# Substitutions in a minibinder against a GNAT family acetyltransferase

The target is a GNAT family acetyltransferase from Bacillota.

Target sequence: MKAYLEDTMRYTREETLPEGMVLATQFLCIRKSDNRLVGMIQVRHYLNDFLRTFGGHIGYSVRPSERRKGYASWMLKNVQPYCKSLGLSEILVCCLDTNEGSRRTILKNGGRFDGTAYRADENKTLERYWFTL

Starting binder: DDDDDYDEEFPEELEKLVEKIVKLIKSGKIKASKERIMLIFTIVLDPDKDDNSDVFRVKLFVDDEEYEIEIEID

Predicted complex (target, then binder):
Amino acid sequence: MKAYLEDTMRYTREETLPEGMVLATQFLCIRKSDNRLVGMIQVRHYLNDFLRTFGGHIGYSVRPSERRKGYASWMLKNVQPYCKSLGLSEILVCCLDTNEGSRRTILKNGGRFDGTAYRADENKTLERYWFTL
Amino acid sequence: DDDDDYDEEFPEELEKLVEKIVKLIKSGKIKASKERIMLIFTIVLDPDKDDNSDVFRVKLFVDDEEYEIEIEID
């Protein structure tokens, strides 16, 4: 736990950021009925070159056993007011071209397609979407 | 349906953090009234003059309410 908290805390201050990283805020999605951690969503406060091309402002995940229950869509919708409070007028969200679930989540929440980016080091293609806040 | 950009497991330390947060909810120290909640937290590093490396201050947002708690690490 301590190592996880210390690592996460490095992303909250410029002076402690790992080289090449950006300020970020980590959110947890907990289902109250059974207190289960069902997902998480990270908001990157600004974009470096890598994030502007491939990673975007948002990274999220849903526990594999809890997928197809609307949690990713719920997290993406509910984090947008926080993004606006950071001074962002739009956010970039990316997904692998093979990730149909993430694509559906992005489109359902009003993501506007901006094209693709090929990541040669992993031989993967990312789809890029913008959201107006 | 909803997948992430990366297919990664949740860290074990994160599960332990959630257990501590759940205990505070059950004890009434954190009020969570909705059936489905997103705990929004920002981890705030304590100043270097914090001489207790086993205590962390964590900011949480639960049901649009803000909490700041201390988490003691064994």
């Amino acid at each position: 736990m301590k190592a996880y908290l210390e690592d996460t805390m490095r992303y909250t201050r410029e002076e402690t950021l790992p080289e090449g990283m950006v300020l970020a805020t980590q959110f947890l999605c907990i289902r109250k009925s059974d207190n289960r951690l069902v997902g998480m969503i990270q908001v990157r406060h600004y974009l470096n070159d890598f994030l502007r091309t491939f990673g975007g402002h948002i990274g999220y995940s849903v526990r594999p056993s809890e997928r197809r229950k609307g949690y990713a869509s719920w997290m993406l919708k509910n984090v947008q007011p926080y993004c606006k409070s950071l001074g962002l007028s739009e956010i970039l969200v990316c997904c692998l071209d093979t990730n149909e679930g993430s694509r559906r989540t992005i489109l359902k929440n009003g993501g506007r397609f901006d094209g693709t980016a090929y990541r040669a080091d992993e031989n993967k293609t990312l789809e890029r979407y913008w959201f107006t806040l | 349906d909803d997948d992430d950009d990366y297919d990664e497991e949740f860290p074990e330390e994160l599960e332990k953090l959630v257990e501590k947060i759940v205990k505070l909810i059950k004890s009434g120290k954190i009020k969570a009234s909705k059936e489905r909640i997103m705990l929004i937290f920002t981890i705030v590093l304590d100043p270097d003059k914090d001489d207790n490396s086993d205590v962390f201050r964590v900011k949480l947002f639960v049901d649009d309410e803000e909490y700041e708690i201390e988490i003691e690490i064994d």

All structures and binding outcomes here are computed predictions, not measurements.

## I40V and D54E

Binder I40, in the first strand, rests against target F27, while loop residue D54 forms a salt bridge with target K2. The mutant is predicted to bind about as strongly as the starting design, which remains the current lead. Both substitutions are conservative, but no reliable pose shows their contacts.

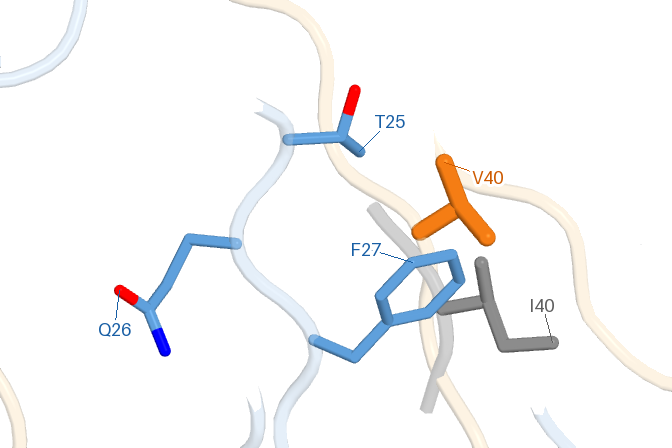
I40V near target T25, Q26 and F27, with the old side chain gray, the new one orange and target residues blue. The close-ups each come from a single predicted structure, whose polar contacts are dashed; the text follows the consensus of the predictions, so the two can differ.

## L14W and I43Y

Binder L14, in the helix, touches target Y4, L28 and L37; strand residue I43 touches target L5 and M9. These substitutions seem to leave predicted affinity where it was, and neither is kept. The pose is too uncertain to show how the larger rings fit.

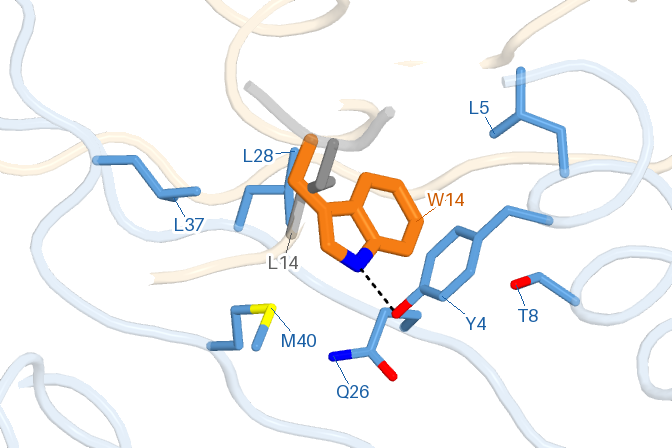
L14W near target Y4, L28 and L37.

## D2P and L45E

In the binder's loops, D2 lies against target G70 and L45 against target M9. Carrying both substitutions, the modelled complex appears more stable, and this mutant becomes the current lead. P2 only grazes target Y60, while E45 forms a salt bridge with target R13. That charge pair is a plausible cause, though neither substitution is tested alone.

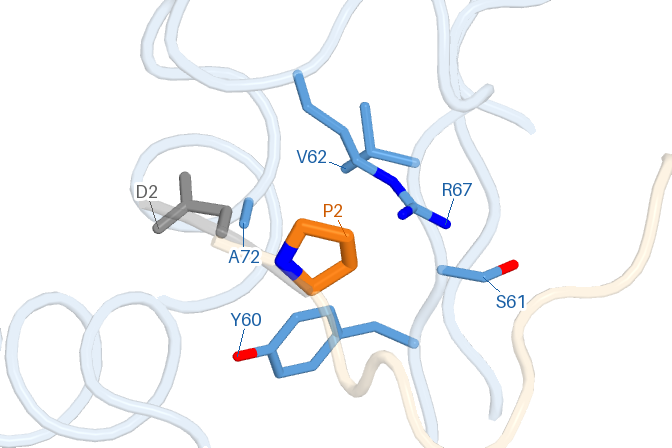
D2P near target Y60, S61 and R67, with the old binder overlaid on the new pose.

## D4A and K34R

Binder loop residue D4 now has no steady partner, and K34 only brushes target K32. The pair is predicted to preserve affinity and is not adopted. A4 grazes target Y60 and R34 still brushes target K32, so both probably contribute little.

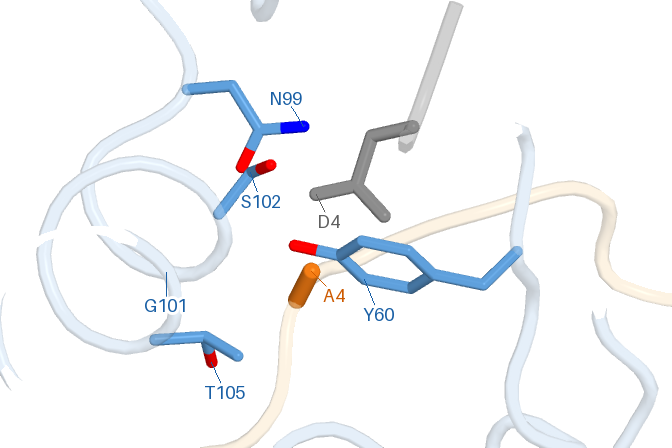
D4A near target Y60, N99 and S102, with the old binder overlaid on the new pose.

## D3F and L39V

Binder D3 skims target Y60 and nearby residues; strand residue L39 touches target I30 and pairs its backbone with target L28. In a word, the prediction is neutral, so the current lead stands. F3 settles against target I58, G59, Y60 and V93. V39 loses the side-chain contact but keeps the backbone bond, which may matter more.

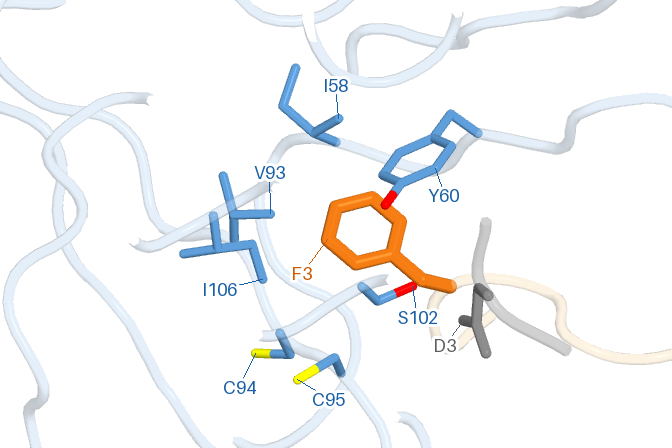
D3F near target I58, Y60 and V93.

## E13Y and V18Y

In the binder helix, E13 hydrogen-bonds to the backbone of target M1 and Y4, and V18 sits against target I30 and L37. This mutant is predicted to bind more weakly and is dropped. No dependable pose emerges, but tyrosine may be too bulky for the valine's place.

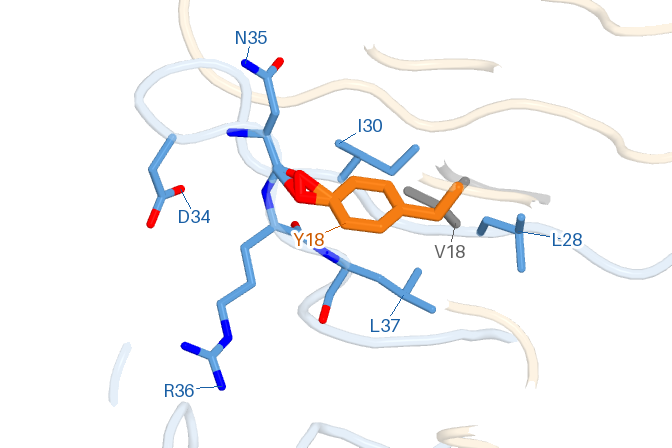
V18Y near target L28, I30 and L37.

## V18Y and F56E

Binder V18 contacts target I30 and L37, while F56, in the second strand, lies against target K2, L5 and E6. Predicted affinity seems far lower, and the pair is discarded. The pose is again uncertain. Besides possible crowding at position 18, glutamate would replace a packing ring with a negative charge near target E6.

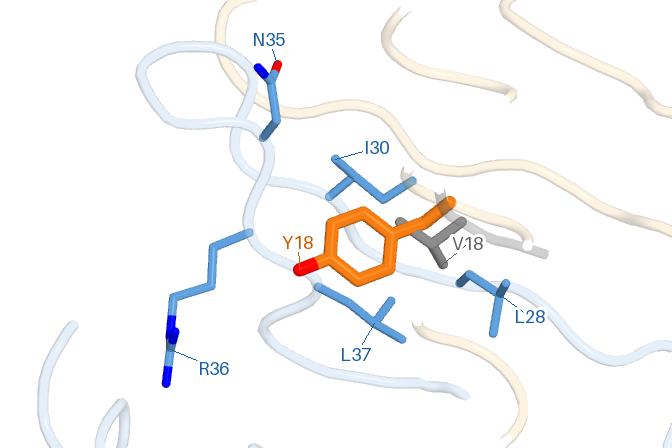
V18Y near target I30, N35 and L37.

## D1M and D4E

Neither aspartate in the binder's N-terminal loop holds a steady contact. The modelled complex appears as stable as the current lead, which stays. Binder M1 touches target G55 and L126 and forms a backbone bond with target I58, while E4 hydrogen-bonds to target N99. Contacts from a presumably flexible tail may barely repay the cost of ordering it.

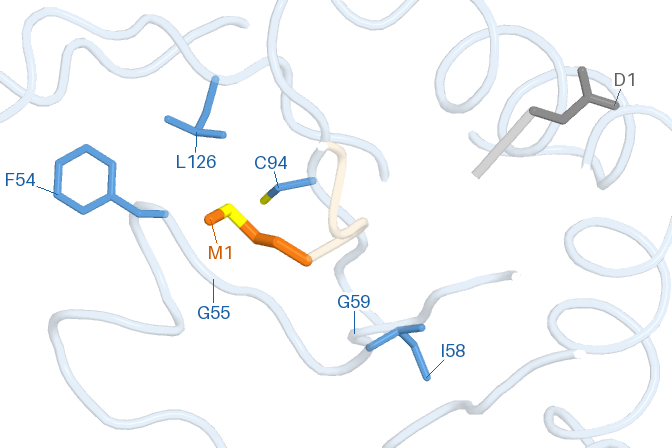
D1M near target G55, I58 and L126, with the old binder overlaid on the new pose.

## D3V and R36Y

Binder D3 makes only glancing contacts, while strand residue R36 lies against target Y71 and W74. The mutant is classed as preserving predicted affinity and is not kept. V3 meets target Y60, and Y36 adds target R31 to its aromatic partners. Position 36 apparently does not need a positive charge.

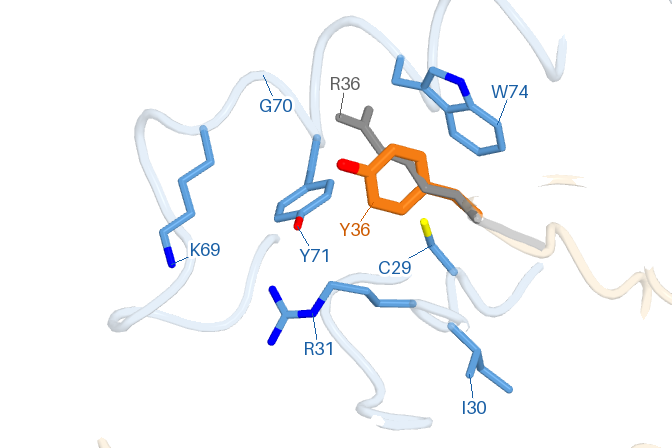
R36Y near target R31, Y71 and W74.

## D1S, R36I and F56Y

Binder D1 has no steady partner, R36 touches target Y71 and W74, and F56 touches target K2, L5 and E6. The prediction is, in a word, better, and all three substitutions enter the current lead. S1 stays free, I36 adds target R31, and Y56 hydrogen-bonds to target E6. The added hydroxyl and the removal of a positive charge near target R31 could both help, although R36Y brought no gain in the previous mutant.

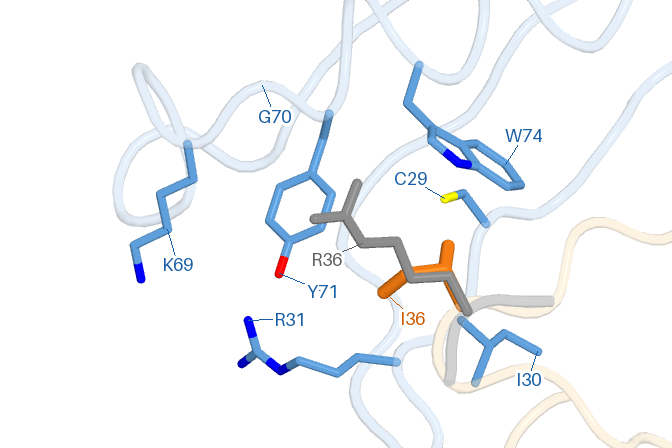
R36I near target R31, Y71 and W74.

## L14A and D74N

Binder L14 nestles among target Y4, L28 and L37, while terminal D74 grazes target M1. This mutant is predicted to bind more weakly and is set aside. A14 reaches only target Y4, N74 has no steady contact, and binder E45 loses its salt bridge. Alanine probably leaves a hydrophobic patch underfilled.

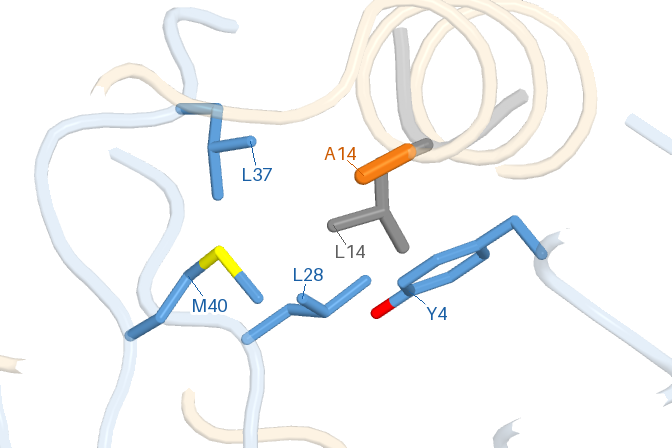
L14A near target Y4, L28 and L37.

## E8M, I36M and L39R

Binder loop residue E8 skims target R63 and P64, I36 touches target R31, Y71 and W74, and L39 packs and pairs with target L28. Predicted affinity seems lower, so the current lead stands. M8 reaches target M40 and Y60 among others, and M36 adds target C29. R39 keeps backbone pairing but loses the packing, perhaps because its charge suits the hydrophobic surface poorly.

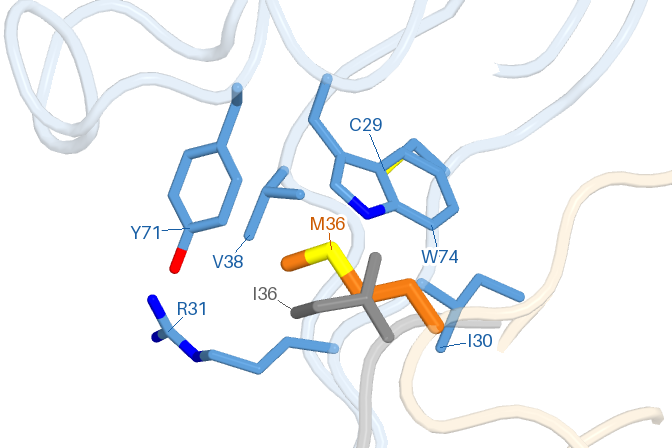
I36M near target C29, R31, Y71 and W74.

## M38F and I40K

In the binder's first strand, M38 occupies a pocket of target F27, I41, W74, M75, N78 and V79; I40 touches target T25, F27 and Y82. The modelled complex appears far more stable, making this mutant the current lead. F38 retains the pocket contacts and adds target C29, while K40 keeps the same neighbors. A rigid ring probably fills this aromatic-lined pocket better, though the lysine may share the credit.

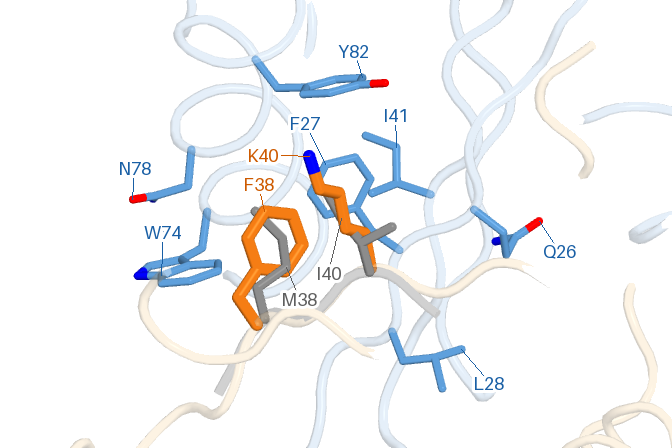
M38F and I40K near target F27, I41, W74 and Y82.

## D3F and I43D

Binder D3 brushes target Y60 and R67, and I43 lies against target L5, T8 and M9. The pair is predicted to preserve affinity and is not carried forward. F3 now meets target F50 and R119, while D43 forms a salt bridge with target R13 that may offset the lost packing.

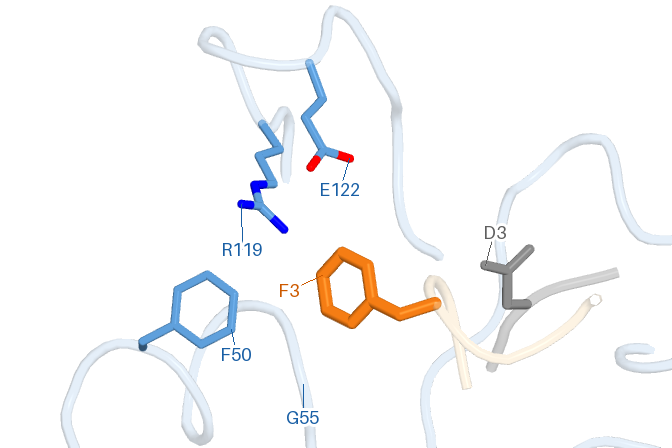
D3F near target F50 and R119.

## F10Y and K26R

Binder loop residue F10 covers target L37 through M40 and R63; helix residue K26 grazes target N35. In a word, the prediction is worse, and both substitutions are dropped. Y10 hydrogen-bonds to target S61 but loses target V38, while R26 bonds to target K32, S33 and N35. These polar contacts may not repay the cost of shedding water.

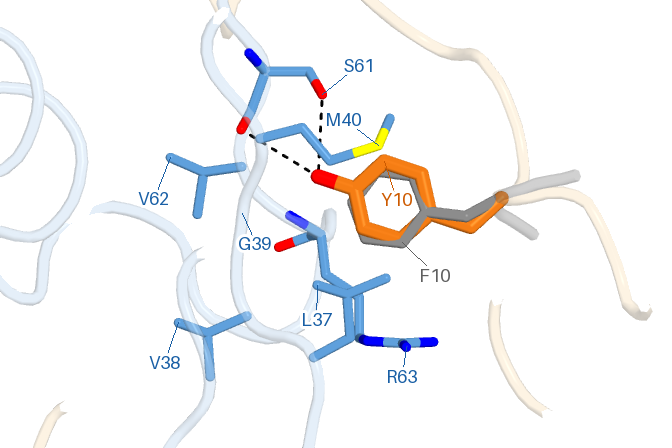
F10Y near target L37, M40, S61 and R63.

## F10M, L17H and F38L

Binder F10 covers the patch around target M40, helix residue L17 grazes target L28, and F38 fills the pocket by target W74. This mutant is predicted to bind far more weakly and is discarded. The pose shifts, M10 trades target V38 for V62, and H17 has no steady partner. L38 loses target I41, M75 and V79, suggesting an underfilled pocket.

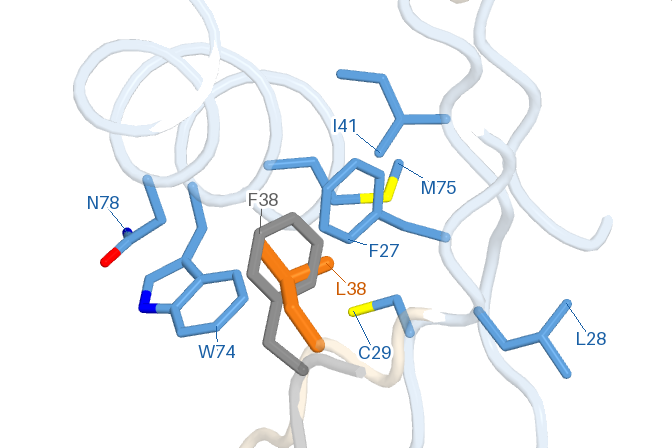
F38L near target F27, I41, W74 and M75.

## E13L and L14I

Binder E13 hydrogen-bonds to the backbone of target K2, A3 and Y4, and L14 touches target Y4, L28 and L37. Predicted affinity seems unchanged, and the current lead stays. In a shifted pose, L13 meets target E6 and I14 meets target M9 and L28. Repacking may compensate for the lost hydrogen bonds.

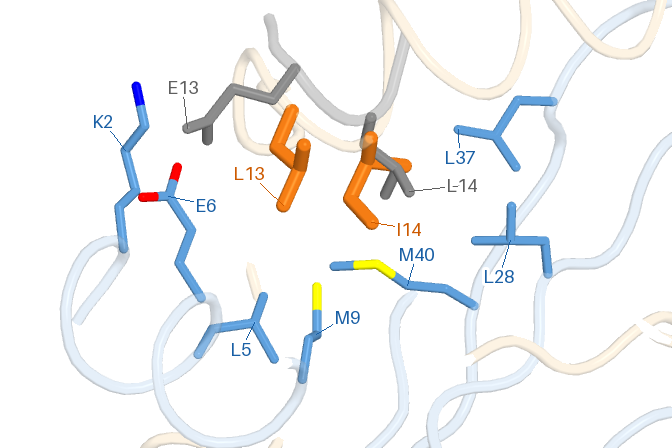
E13L and L14I near target E6, M9 and L28.

## P11A and I43K

Binder P11, just before the helix, rests on target Y4, and I43 on target L5, T8 and M9. The modelled complex appears less stable, so neither substitution is kept. A11 loses steady contact, K43 only brushes target T12, and binder F10 leaves target L37 through G39. Proline may help position F10, and lysine may be repelled by target R13.

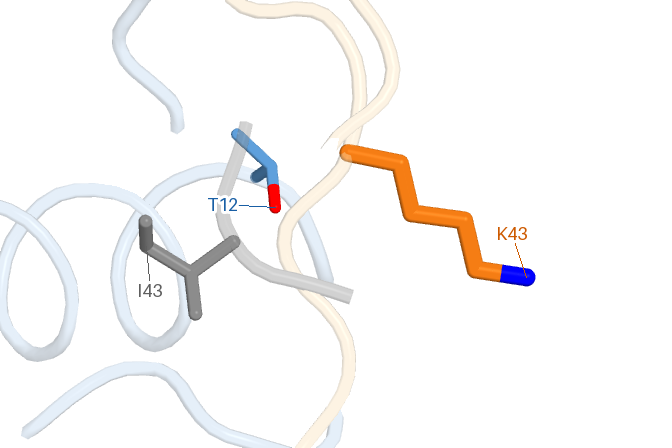
I43K near target T12, with the old binder overlaid on the new pose.

## F38V and I43T

Binder F38 fills the pocket between target F27 and W74, while I43 touches target L5, T8 and M9. The pair is classed as sharply lowering predicted affinity and is dropped. V38 reaches only target F27 and W74, and T43 has no steady contact. As with F38L, an emptier pocket is a likely cause, though neither mutant isolates it.

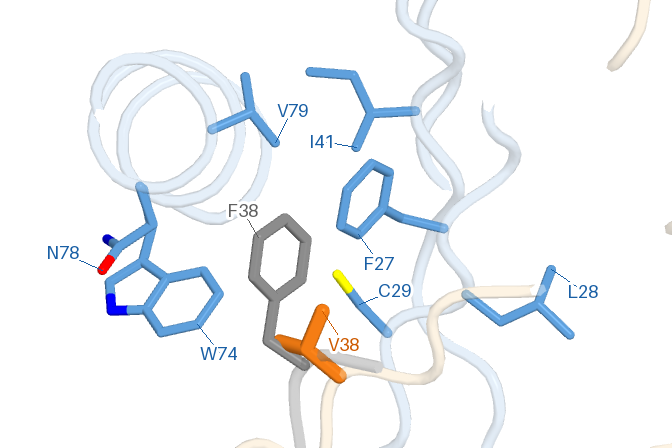
F38V near target F27, I41, W74 and V79.

## The final design

The best design overall carries D1S, D2P, R36I, M38F, I40K, L45E and F56Y. It is predicted, with a confident interface, to bind far better than the starting design.

Final binder: SPDDDYDEEFPEELEKLVEKIVKLIKSGKIKASKEIIFLKFTIVEDPDKDDNSDVYRVKLFVDDEEYEIEIEID

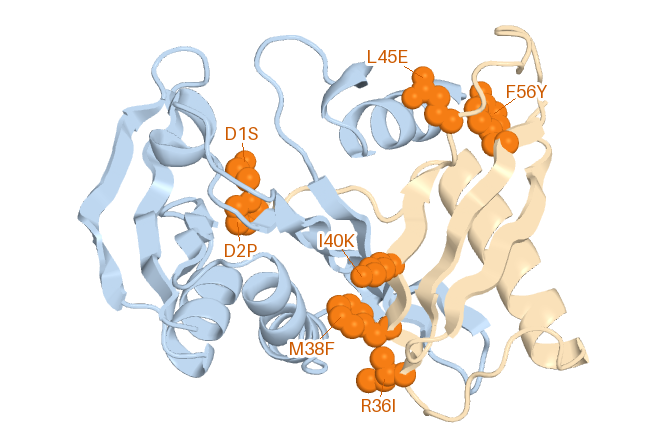
The final complex, with the target pale blue, the binder pale orange and side chains that differ from the start as orange spheres.

## What this target wants

Because the substitutions come in groups, preferences at single positions are inferences. The predictions favor a binder strand whose residues 37 and 39 pair with the backbone of target I30 and L28, with phenylalanine at 38 filling the pocket by target F27 and W74. They also favor binder F10 and P11, a sizeable hydrophobic residue at 14 and a compact one at 18, covering the surface around target Y4, L28 and L37. At the edges, they favor binder glutamate at 45 facing target R13 and tyrosine at 56 facing target E6. Binder isoleucine at 36 and lysine at 40 fit beside the pocket, and position 43 accepts either hydrophobic packing or an acidic side chain.

The predictions argue against smaller side chains at binder 38, alanine at 11 or 14, tyrosine at 10 or 18, positive charge at 39 or 43, and glutamate at 56. Extra contacts from the binder's N-terminal tail bring no clear predicted gain.